Biochemist: The target is a zinc ribbon domain-containing protein from a Thorarchaeota archaeon.

Target sequence: MTNCPICGRDKQDQFCSYHQTAFDNLKKMHTTWENAAGLSWEDYLDKISDLENTGRWIREVIEFITQQDGL

Starting nanobody, numbered sequentially along its chain: DVQLVESGGGLVQPGGSLRLSCAASGFTSSIALMGWFRQAPGKEREFIGSIWWKDGSTFYAVSEKGRFTISRDNSKNTLYLQMNSLRPEDTAVYYCAALGFISDLGMAAYWGQGTLVTVSS

Computed backbone of the complex, before any changes:
Amino acid sequence: MTNCPICGRDKQDQFCSYHQTAFDNLKKMHTTWENAAGLSWEDYLDKISDLENTGRWIREVIEFITQQDGL
Amino acid sequence: DVQLVESGGGLVQPGGSLRLSCAASGFTSSIALMGWFRQAPGKEREFIGSIWWKDGSTFYAVSEKGRFTISRDNSKNTLYLQMNSLRPEDTAVYYCAALGFISDLGMAAYWGQGTLVTVSS
Repeated sequence: MTNCPICGRDKQDQFCSYHQTAFDNLKKMHTTWENAAGLSWEDYLDKISDLENTGRWIREVIEFITQQDGL
Repeated sequence: DVQLVESGGGLVQPGGSLRLSCAASGFTSSIALMGWFRQAPGKEREFIGSIWWKDGSTFYAVSEKGRFTISRDNSKNTLYLQMNSLRPEDTAVYYCAALGFISDLGMAAYWGQGTLVTVSS
């Protein structure tokens, strides 16, 4: 697949440059707190997505991940 | 963009209590969560607990046994750590930390300079 599955733009890696940057940042920050707090990825995503000021690209990545993880 | 300043540290006797404060300034509307860490001499930094900015829900390190309570004052953008029944092993530099958004796709962590708590007779 050559296009971002979230928005249809050209991929950089798994996603387009915008969604890829948001995904990478989301992971980096969770790693910082996960090692200290034992905060699960699922709880983290849920809490971040519930914030009113969560950035658009971050929110769209979370929605994609949680839709897919309906697995 | 966010500045954190801890205060309230000092010398306290075993069994005593102390309340630490962390004042946040700058773009505080970008804050997602805040928390407390500590570092004792010769040890790695240790997580104490955090509070989510929107709903005020708290979570603590598994090793925490209920002597410490995290709270906040929304109107003052201030985070608190109430420490009771203090012991010599609680001696450490206590750090305030925040996780916030810096753009539609960016996030950053912010740290204060720390406040020293010494528990000794």

Structural biologist: All structures and binding effects here are computed, not measured.

Biochemist: We begin with S29Y, L33M and K54L. Binder Ser29 makes a backbone hydrogen bond with target Asn53, Leu33 touches target Trp33, and Lys54 reaches target Leu51 and the Asp50 backbone. Does the variant hold on more tightly?

Structural biologist: Seemingly not; its predicted grip loosens. No reliable pose emerges, so contacts cannot say why.

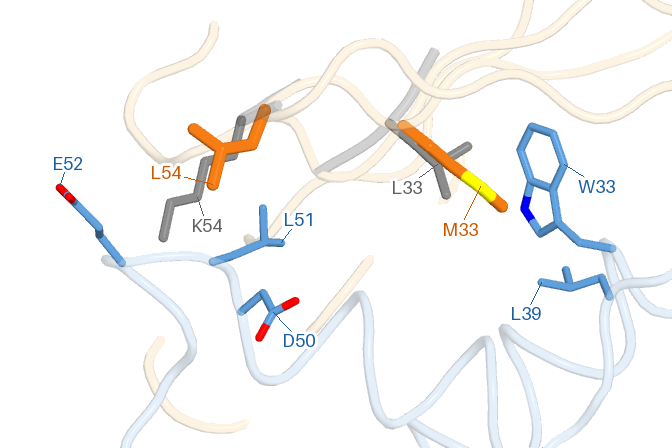
Binder K54L and L33M (old side chains gray, new orange) are shown with target Trp33, Asp50 and Leu51 (blue). In every panel, a dashed line is a polar contact in that particular model; some don't hold up in repeat predictions, and the text doesn't count them.

Biochemist: Next come L99V and G106M. Binder Leu99 rests on target Met29 and Trp33, while Gly106 grazes target Asn25 and Ile58. How would you classify the variant?

Structural biologist: Neutral, by prediction. Valine loses Met29, while methionine gains target Thr21 and Asn25, perhaps an even trade. We keep the starting design.

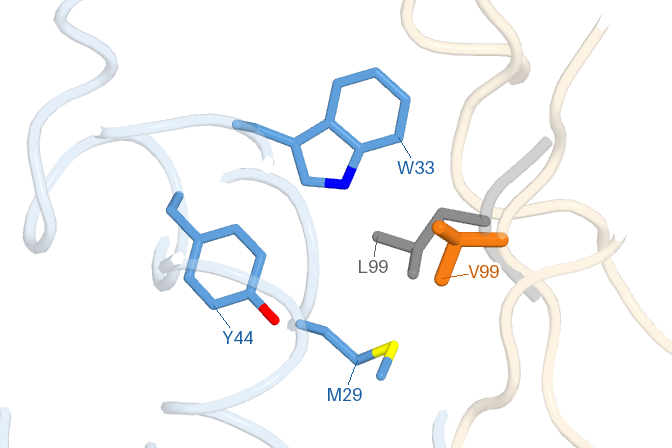
Binder L99V is shown with target Met29, Trp33 and Tyr44.

Biochemist: Do K54S, A108E and A109N reduce affinity? Binder Lys54 contacts target Asp50 and Leu51; both alanines hardly reach target Met29.

Structural biologist: No, they raise predicted affinity, and all three carry forward. Serine largely gives up lysine's contacts, but binder Asn109, in CDR3, hydrogen-bonds to target Thr32 and Trp33. That plausibly helps, though no substitution is isolated.

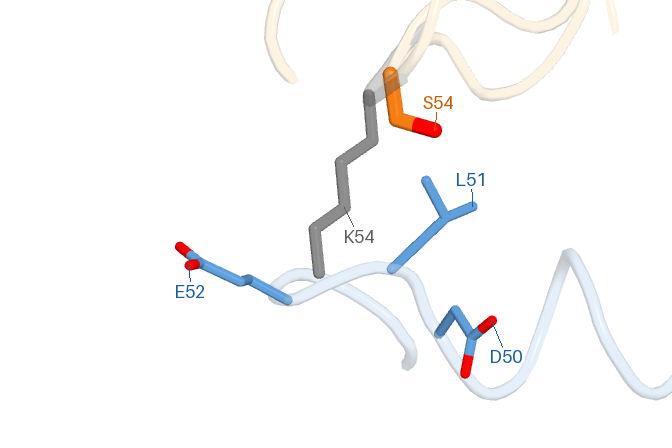
Binder K54S is shown with target Asp50, Leu51 and Glu52.

Biochemist: Is binding diminished with S50T and M107Y? Binder Ser50 touches target Trp33, and Met107 lies against target Leu26, Met29 and Ile58.

Structural biologist: Yes, predicted binding falls, with no dependable pose. A rigid ring may fit that hydrophobic patch less well than flexible methionine, though threonine could also contribute.

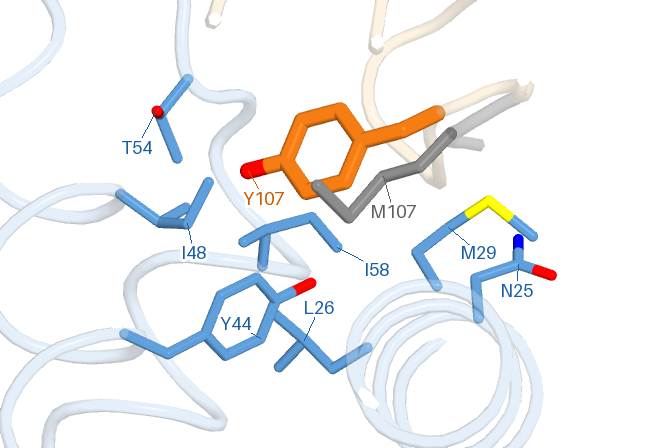
Binder M107Y is shown with target Leu26, Met29 and Ile58.

Biochemist: How does S54I with L105Y rank against the running best? Binder Ser54 skims target Leu51; Leu105 covers target Tyr18, Thr21, Ala22 and Trp57.

Structural biologist: Level in predicted binding, so neither stays. Tyrosine keeps leucine's contacts, suggesting room for a ring. Isoleucine meets target Asp50 and Leu51 without evident benefit.

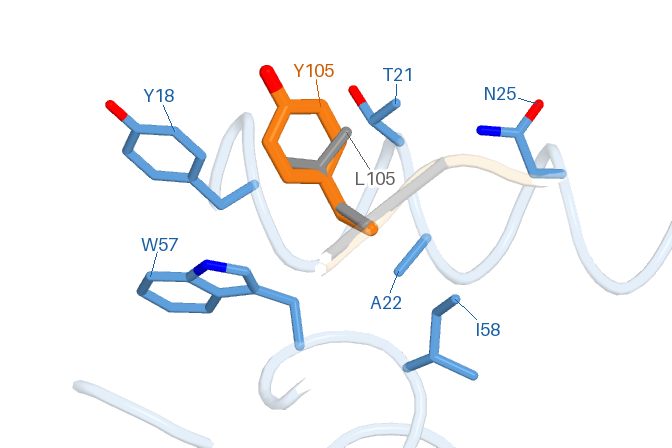
Binder L105Y is shown with target Tyr18, Thr21, Ala22 and Trp57.

Biochemist: Do W52F and M107L tighten the hold? Binder Trp52 contacts target Leu39, Lys47 and Ile48, and Met107 occupies its hydrophobic patch.

Structural biologist: Seemingly not; the modelled grip stays similar. Phenylalanine loses Ile48, while leucine keeps methionine's partners and adds a backbone hydrogen bond with target Asn25. Similar nonpolar side chains appear acceptable.

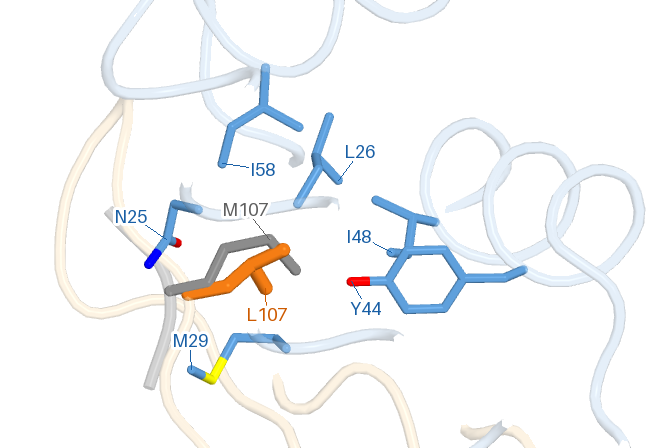
Binder M107L is shown with target Asn25, Leu26, Met29 and Ile58.

Biochemist: Classify S50W, L105Q and N109I together. Binder Ser50 touches target Trp33, Leu105 lies against target Tyr18 and Trp57, and Asn109 hydrogen-bonds to target Thr32 and Trp33.

Structural biologist: Affinity-reducing, as computed. Tryptophan adds target Leu39, and glutamine bonds to the Tyr18 backbone but loses target Ala22. Isoleucine touches target Met29 and Thr32 without asparagine's hydrogen bonds, one possible cost.

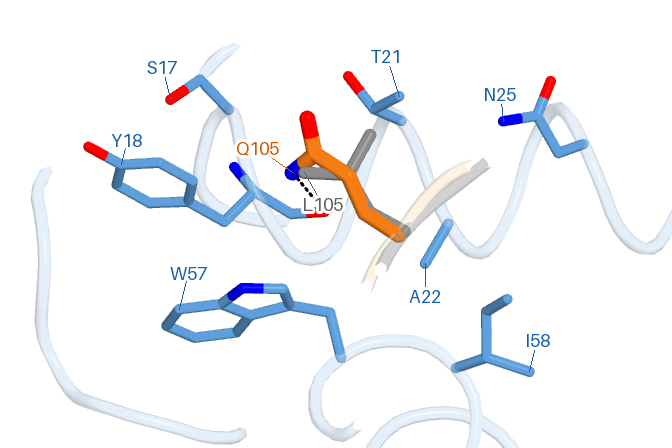
Binder L105Q is shown with target Tyr18, Thr21 and Trp57.

Biochemist: Do L105I and N109P, replacing that same leucine and hydrogen-bonding asparagine, reduce affinity?

Structural biologist: Yes, predicted affinity drops, and the pose is uncertain. Proline cannot donate asparagine's hydrogen bonds and restricts the backbone, which might disturb CDR3.

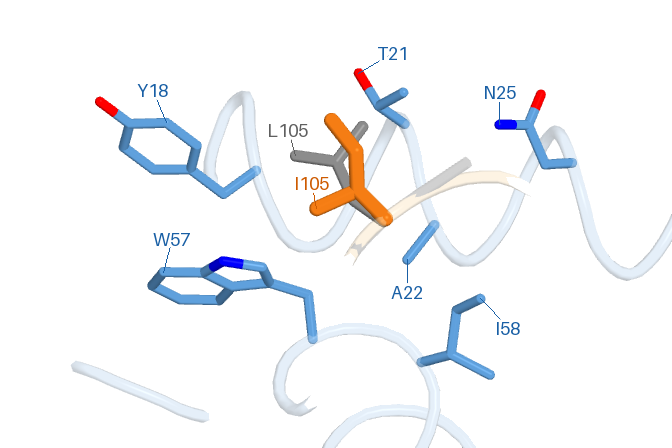
Binder L105I is shown with target Tyr18, Ala22 and Trp57.

Biochemist: Is binding diminished with D104T, L105M and M107R? Binder Asp104 touches target Gly55 and pairs backbone to backbone with target Arg56 and Trp57. Leu105 and Met107 fill their nonpolar sites.

Structural biologist: Yes, greatly, in the prediction. There is no trustworthy pose, but placing arginine's charge in a hydrophobic patch could be costly. The other substitutions may contribute.

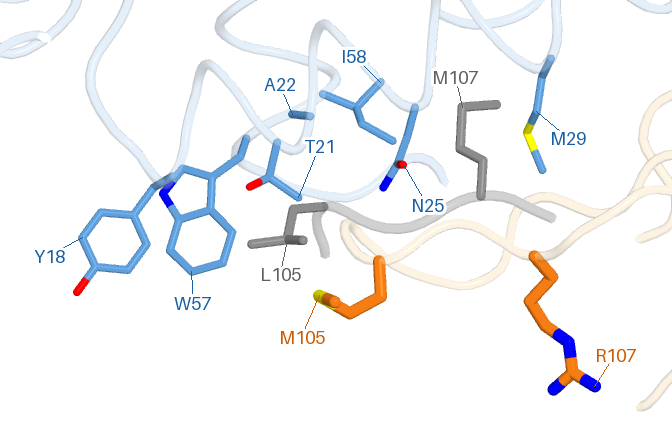
Binder L105M and M107R are shown with target Tyr18, Met29, Trp57 and Ile58.

Biochemist: Where does M34F with D55W rank? Binder Met34 hardly reaches target Trp33, and Asp55 forms a salt bridge with target Lys47.

Structural biologist: Level with the running best in modelled binding. Tryptophan spreads over target Lys47, Asp50 and Leu51, perhaps offsetting the loss of both the salt bridge and binder Ser57's hydrogen bond to Lys47.

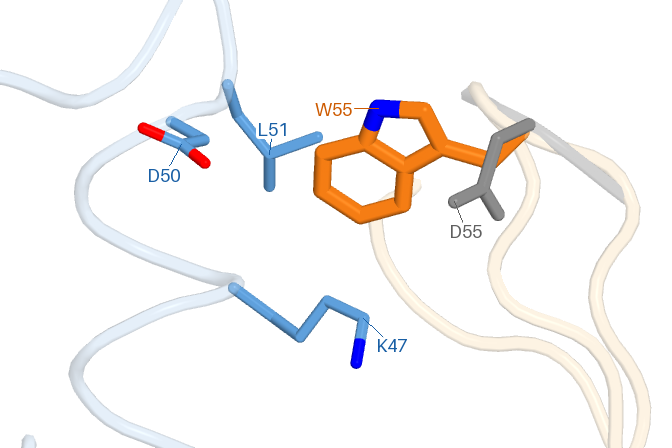
Binder D55W is shown with target Lys47, Asp50 and Leu51.

Biochemist: Do F59W and L99G give a tighter hold? Binder Phe59 sits on target Ala37 and Leu39, and Leu99 on target Met29 and Trp33.

Structural biologist: Seemingly yes; predicted binding improves, and both carry forward. Tryptophan keeps phenylalanine's contacts and hydrogen-bonds to the Ala37 backbone, which a phenyl ring cannot do. That may outweigh the packing glycine gives up, although the effects are not separated.

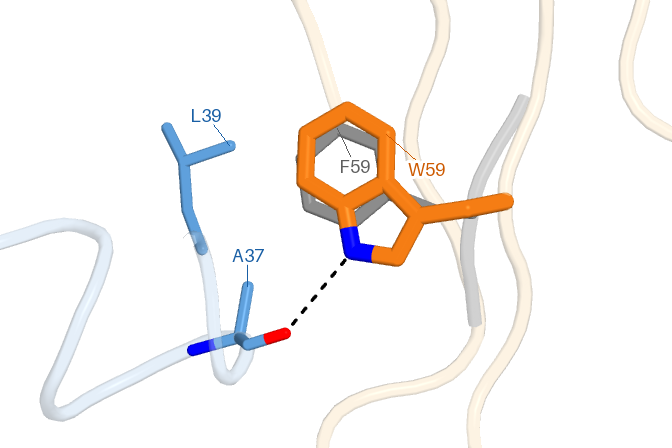
Binder F59W is shown with target Ala37 and Leu39.

Biochemist: Classify W52F with F101P. Binder Trp52 now touches target Leu39, Tyr44 and Lys47; Phe101 nestles against target Ile48, Leu51, Thr54 and Ile58.

Structural biologist: Strongly affinity-reducing, by prediction, with no reliable pose. W52F is tolerated alongside M107L, so suspicion falls on proline, which removes a broad aromatic contact and constrains the loop.

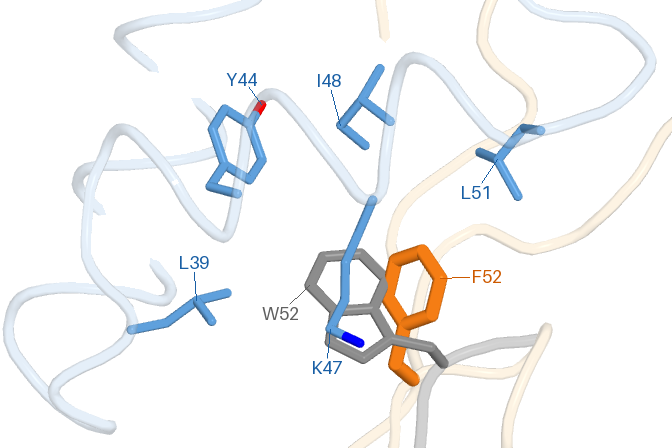
Binder W52F is shown with target Leu39, Tyr44 and Lys47.

Biochemist: Do A97V, L105G and M107Q reduce affinity? Binder Ala97 touches target Trp33, Leu105 covers the patch around target Trp57, and Met107 contacts target Leu26, Met29, Ile48 and Ile58.

Structural biologist: Yes, computed affinity falls sharply. The pose is unresolved, but removing one hydrophobic side chain and making another polar probably strips away important CDR3 packing.

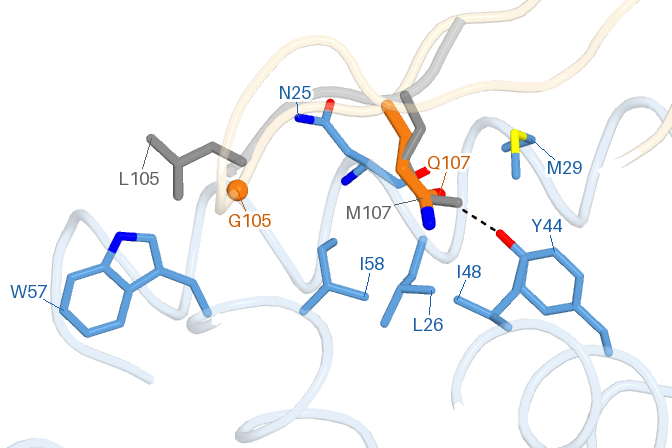
Binder M107Q and L105G are shown with target Leu26, Met29, Trp57 and Ile58.

Biochemist: Is binding diminished in the round with S54T, A97T and G106P? Binder Ser54 now rests on target Leu51, Ala97 on target Trp33, and Gly106 grazes target Asn25 and Ile58.

Structural biologist: Yes, diminished as modelled. Proline meets Asn25 and binder Thr97 keeps Trp33, but binder Thr54 leaves Leu51. Binder Phe101 swaps target Leu51 and Thr54 for Asn25 and Leu26, suggesting an unfavorable shift in the fit.

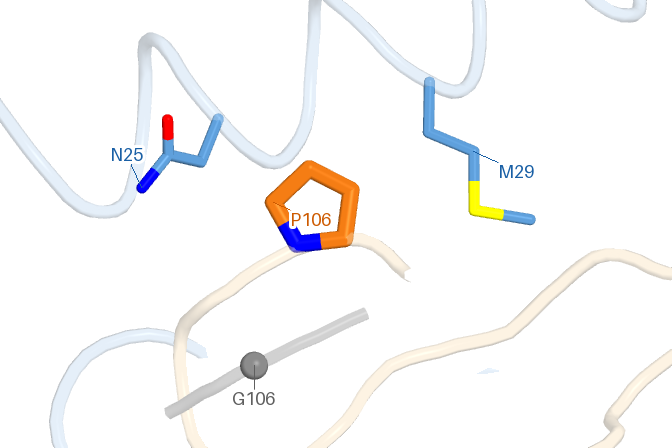
Binder G106P is shown with target Asn25 and Met29, with the old binder laid onto the new pose.

Biochemist: How do I31Y, M34H and D104T rank together? Binder Ile31 and Met34 only brush target Leu51 and Trp33, respectively; Asp104 lies against target Gly55.

Structural biologist: Far below the running best in predicted binding. All three replacements make only glancing contact, and binder Trp59 loses its hydrogen bond. The contacts hardly explain so large a drop, though D104T now appears in two steep declines.

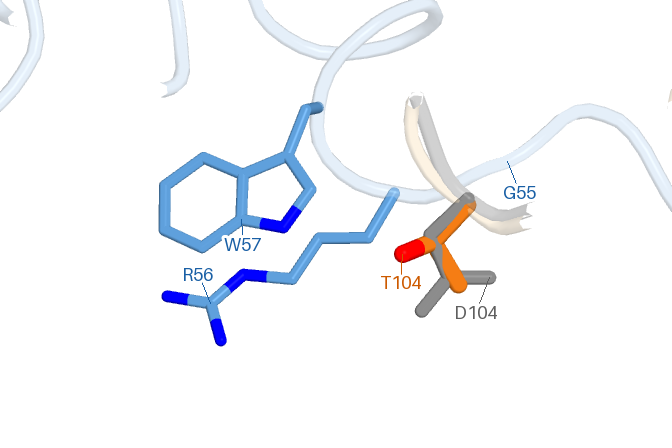
Binder D104T is shown with target Gly55, Arg56 and Trp57.

Biochemist: Do G99L and G106T tighten the grip? Binder Gly99 scarcely reaches target Met29 and Trp33, and Gly106 only skims target Asn25 and Ile58.

Structural biologist: Seemingly yes; expected binding improves, and both stay. Leucine returns to Met29 and Trp33, and threonine rests on Asn25, whose backbone hydrogen bond partner changes from binder Leu105 to Met107. Filling both gaps may help, as may stiffening the loop.

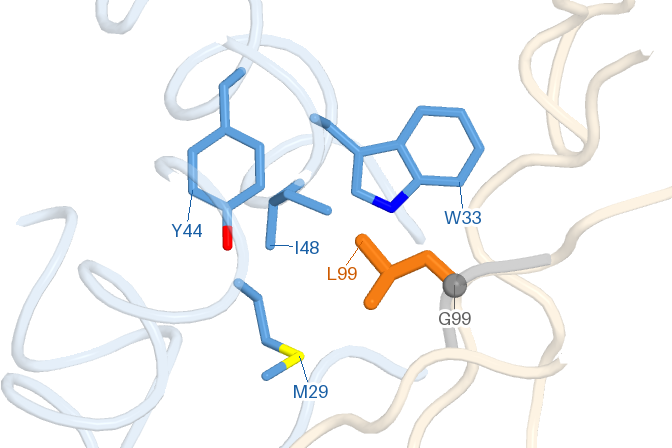
Binder G99L is shown with target Met29 and Trp33.

Biochemist: Classify S50F with L105I. Binder Ser50 now only brushes target Trp33, while Leu105 contacts target Tyr18, Thr21 and Trp57.

Structural biologist: Neutral, as predicted. Phenylalanine reaches target Trp33, Ala37 and Leu39; isoleucine trades Tyr18 for target Ala22. This hints that proline is the greater problem in the L105I and N109P pair, though the backgrounds differ.

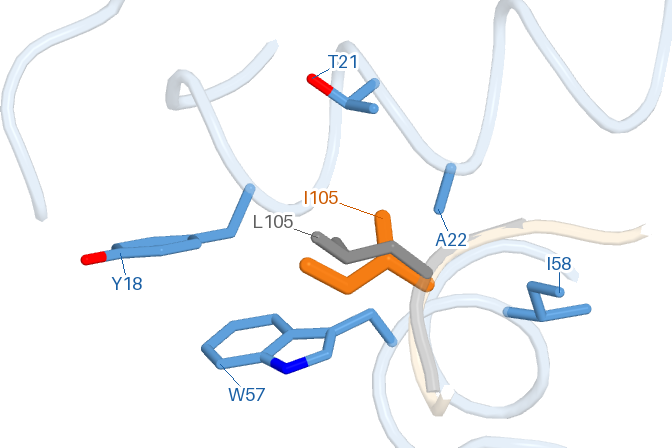
Binder L105I is shown with target Tyr18, Thr21, Ala22 and Trp57.

Biochemist: Do S50N, S103G and E108R reduce affinity? The old residues lightly touch target Trp33, Gly55 and Met29, respectively.

Structural biologist: Yes, predicted affinity drops steeply. Asparagine settles against Trp33 and the other two remain peripheral, while binder Ser30 loses its hydrogen bond to target Asn53. Contacts explain little here; charge reversal or added loop flexibility might matter.

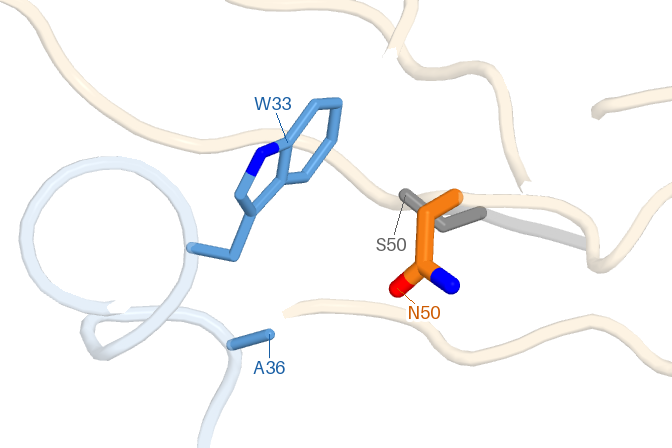
Binder S50N is shown with target Trp33 and Ala36.

Biochemist: Is binding diminished with S30Y and S50A? Binder Ser30 hydrogen-bonds to target Asn53, and Ser50 grazes target Trp33.

Structural biologist: No, predicted binding is about the same, so the running best stands. Tyrosine lies against Asn53, perhaps compensating for the lost bond, and alanine makes no consistent contact.

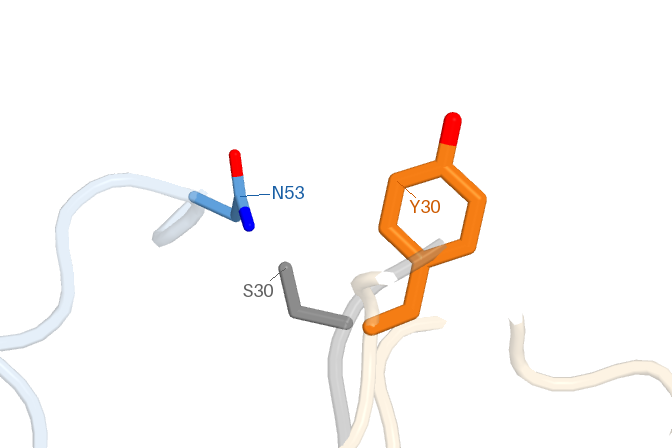
Binder S30Y is shown with target Asn53.

Biochemist: Which design ranks best overall?

Structural biologist: The one carrying K54S, F59W, G106T, A108E and A109N. Its predicted binding is far better than the starting design's, with moderate confidence in the interface.

Its sequence is: DVQLVESGGGLVQPGGSLRLSCAASGFTSSIALMGWFRQAPGKEREFIGSIWWSDGSTWYAVSEKGRFTISRDNSKNTLYLQMNSLRPEDTAVYYCAALGFISDLTMENYWGQGTLVTVSS

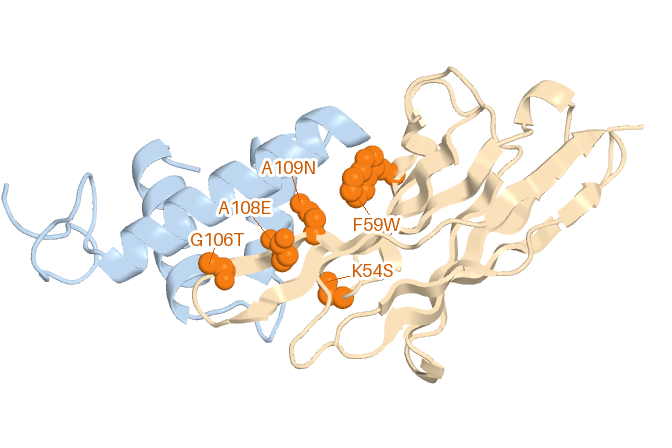
The final complex shows the target in pale blue and the binder in pale orange, with side chains that differ from the start as orange spheres.

Biochemist: What does this target want from a binder?

Structural biologist: The predictions favor a hydrophobic CDR3 face: binder Leu99 on target Met29 and Trp33, Phe101 on target Leu51 and Ile58, leucine or a similarly bulky residue at 105 against target Trp57, and methionine or leucine at 107 against target Leu26. Binder framework residues Phe37 and Phe47 cover the helix bearing target Trp33.

Around that core, they favor designs with binder Trp59 bonding to the target's Ala37 backbone, Asn109 bonding to target Trp33, Thr106 against target Asn25, and an aromatic residue at 52 beside target Lys47. Binder positions 30, 50, 54 and 55 tolerate some variety.

They disfavor combinations that put arginine, glutamine or tyrosine at binder position 107, glycine or glutamine at 105, threonine at 104, or proline at 101, 106 or 109, as well as S50N with S103G and E108R. Every round combines substitutions, so each preference for a single position remains an inference.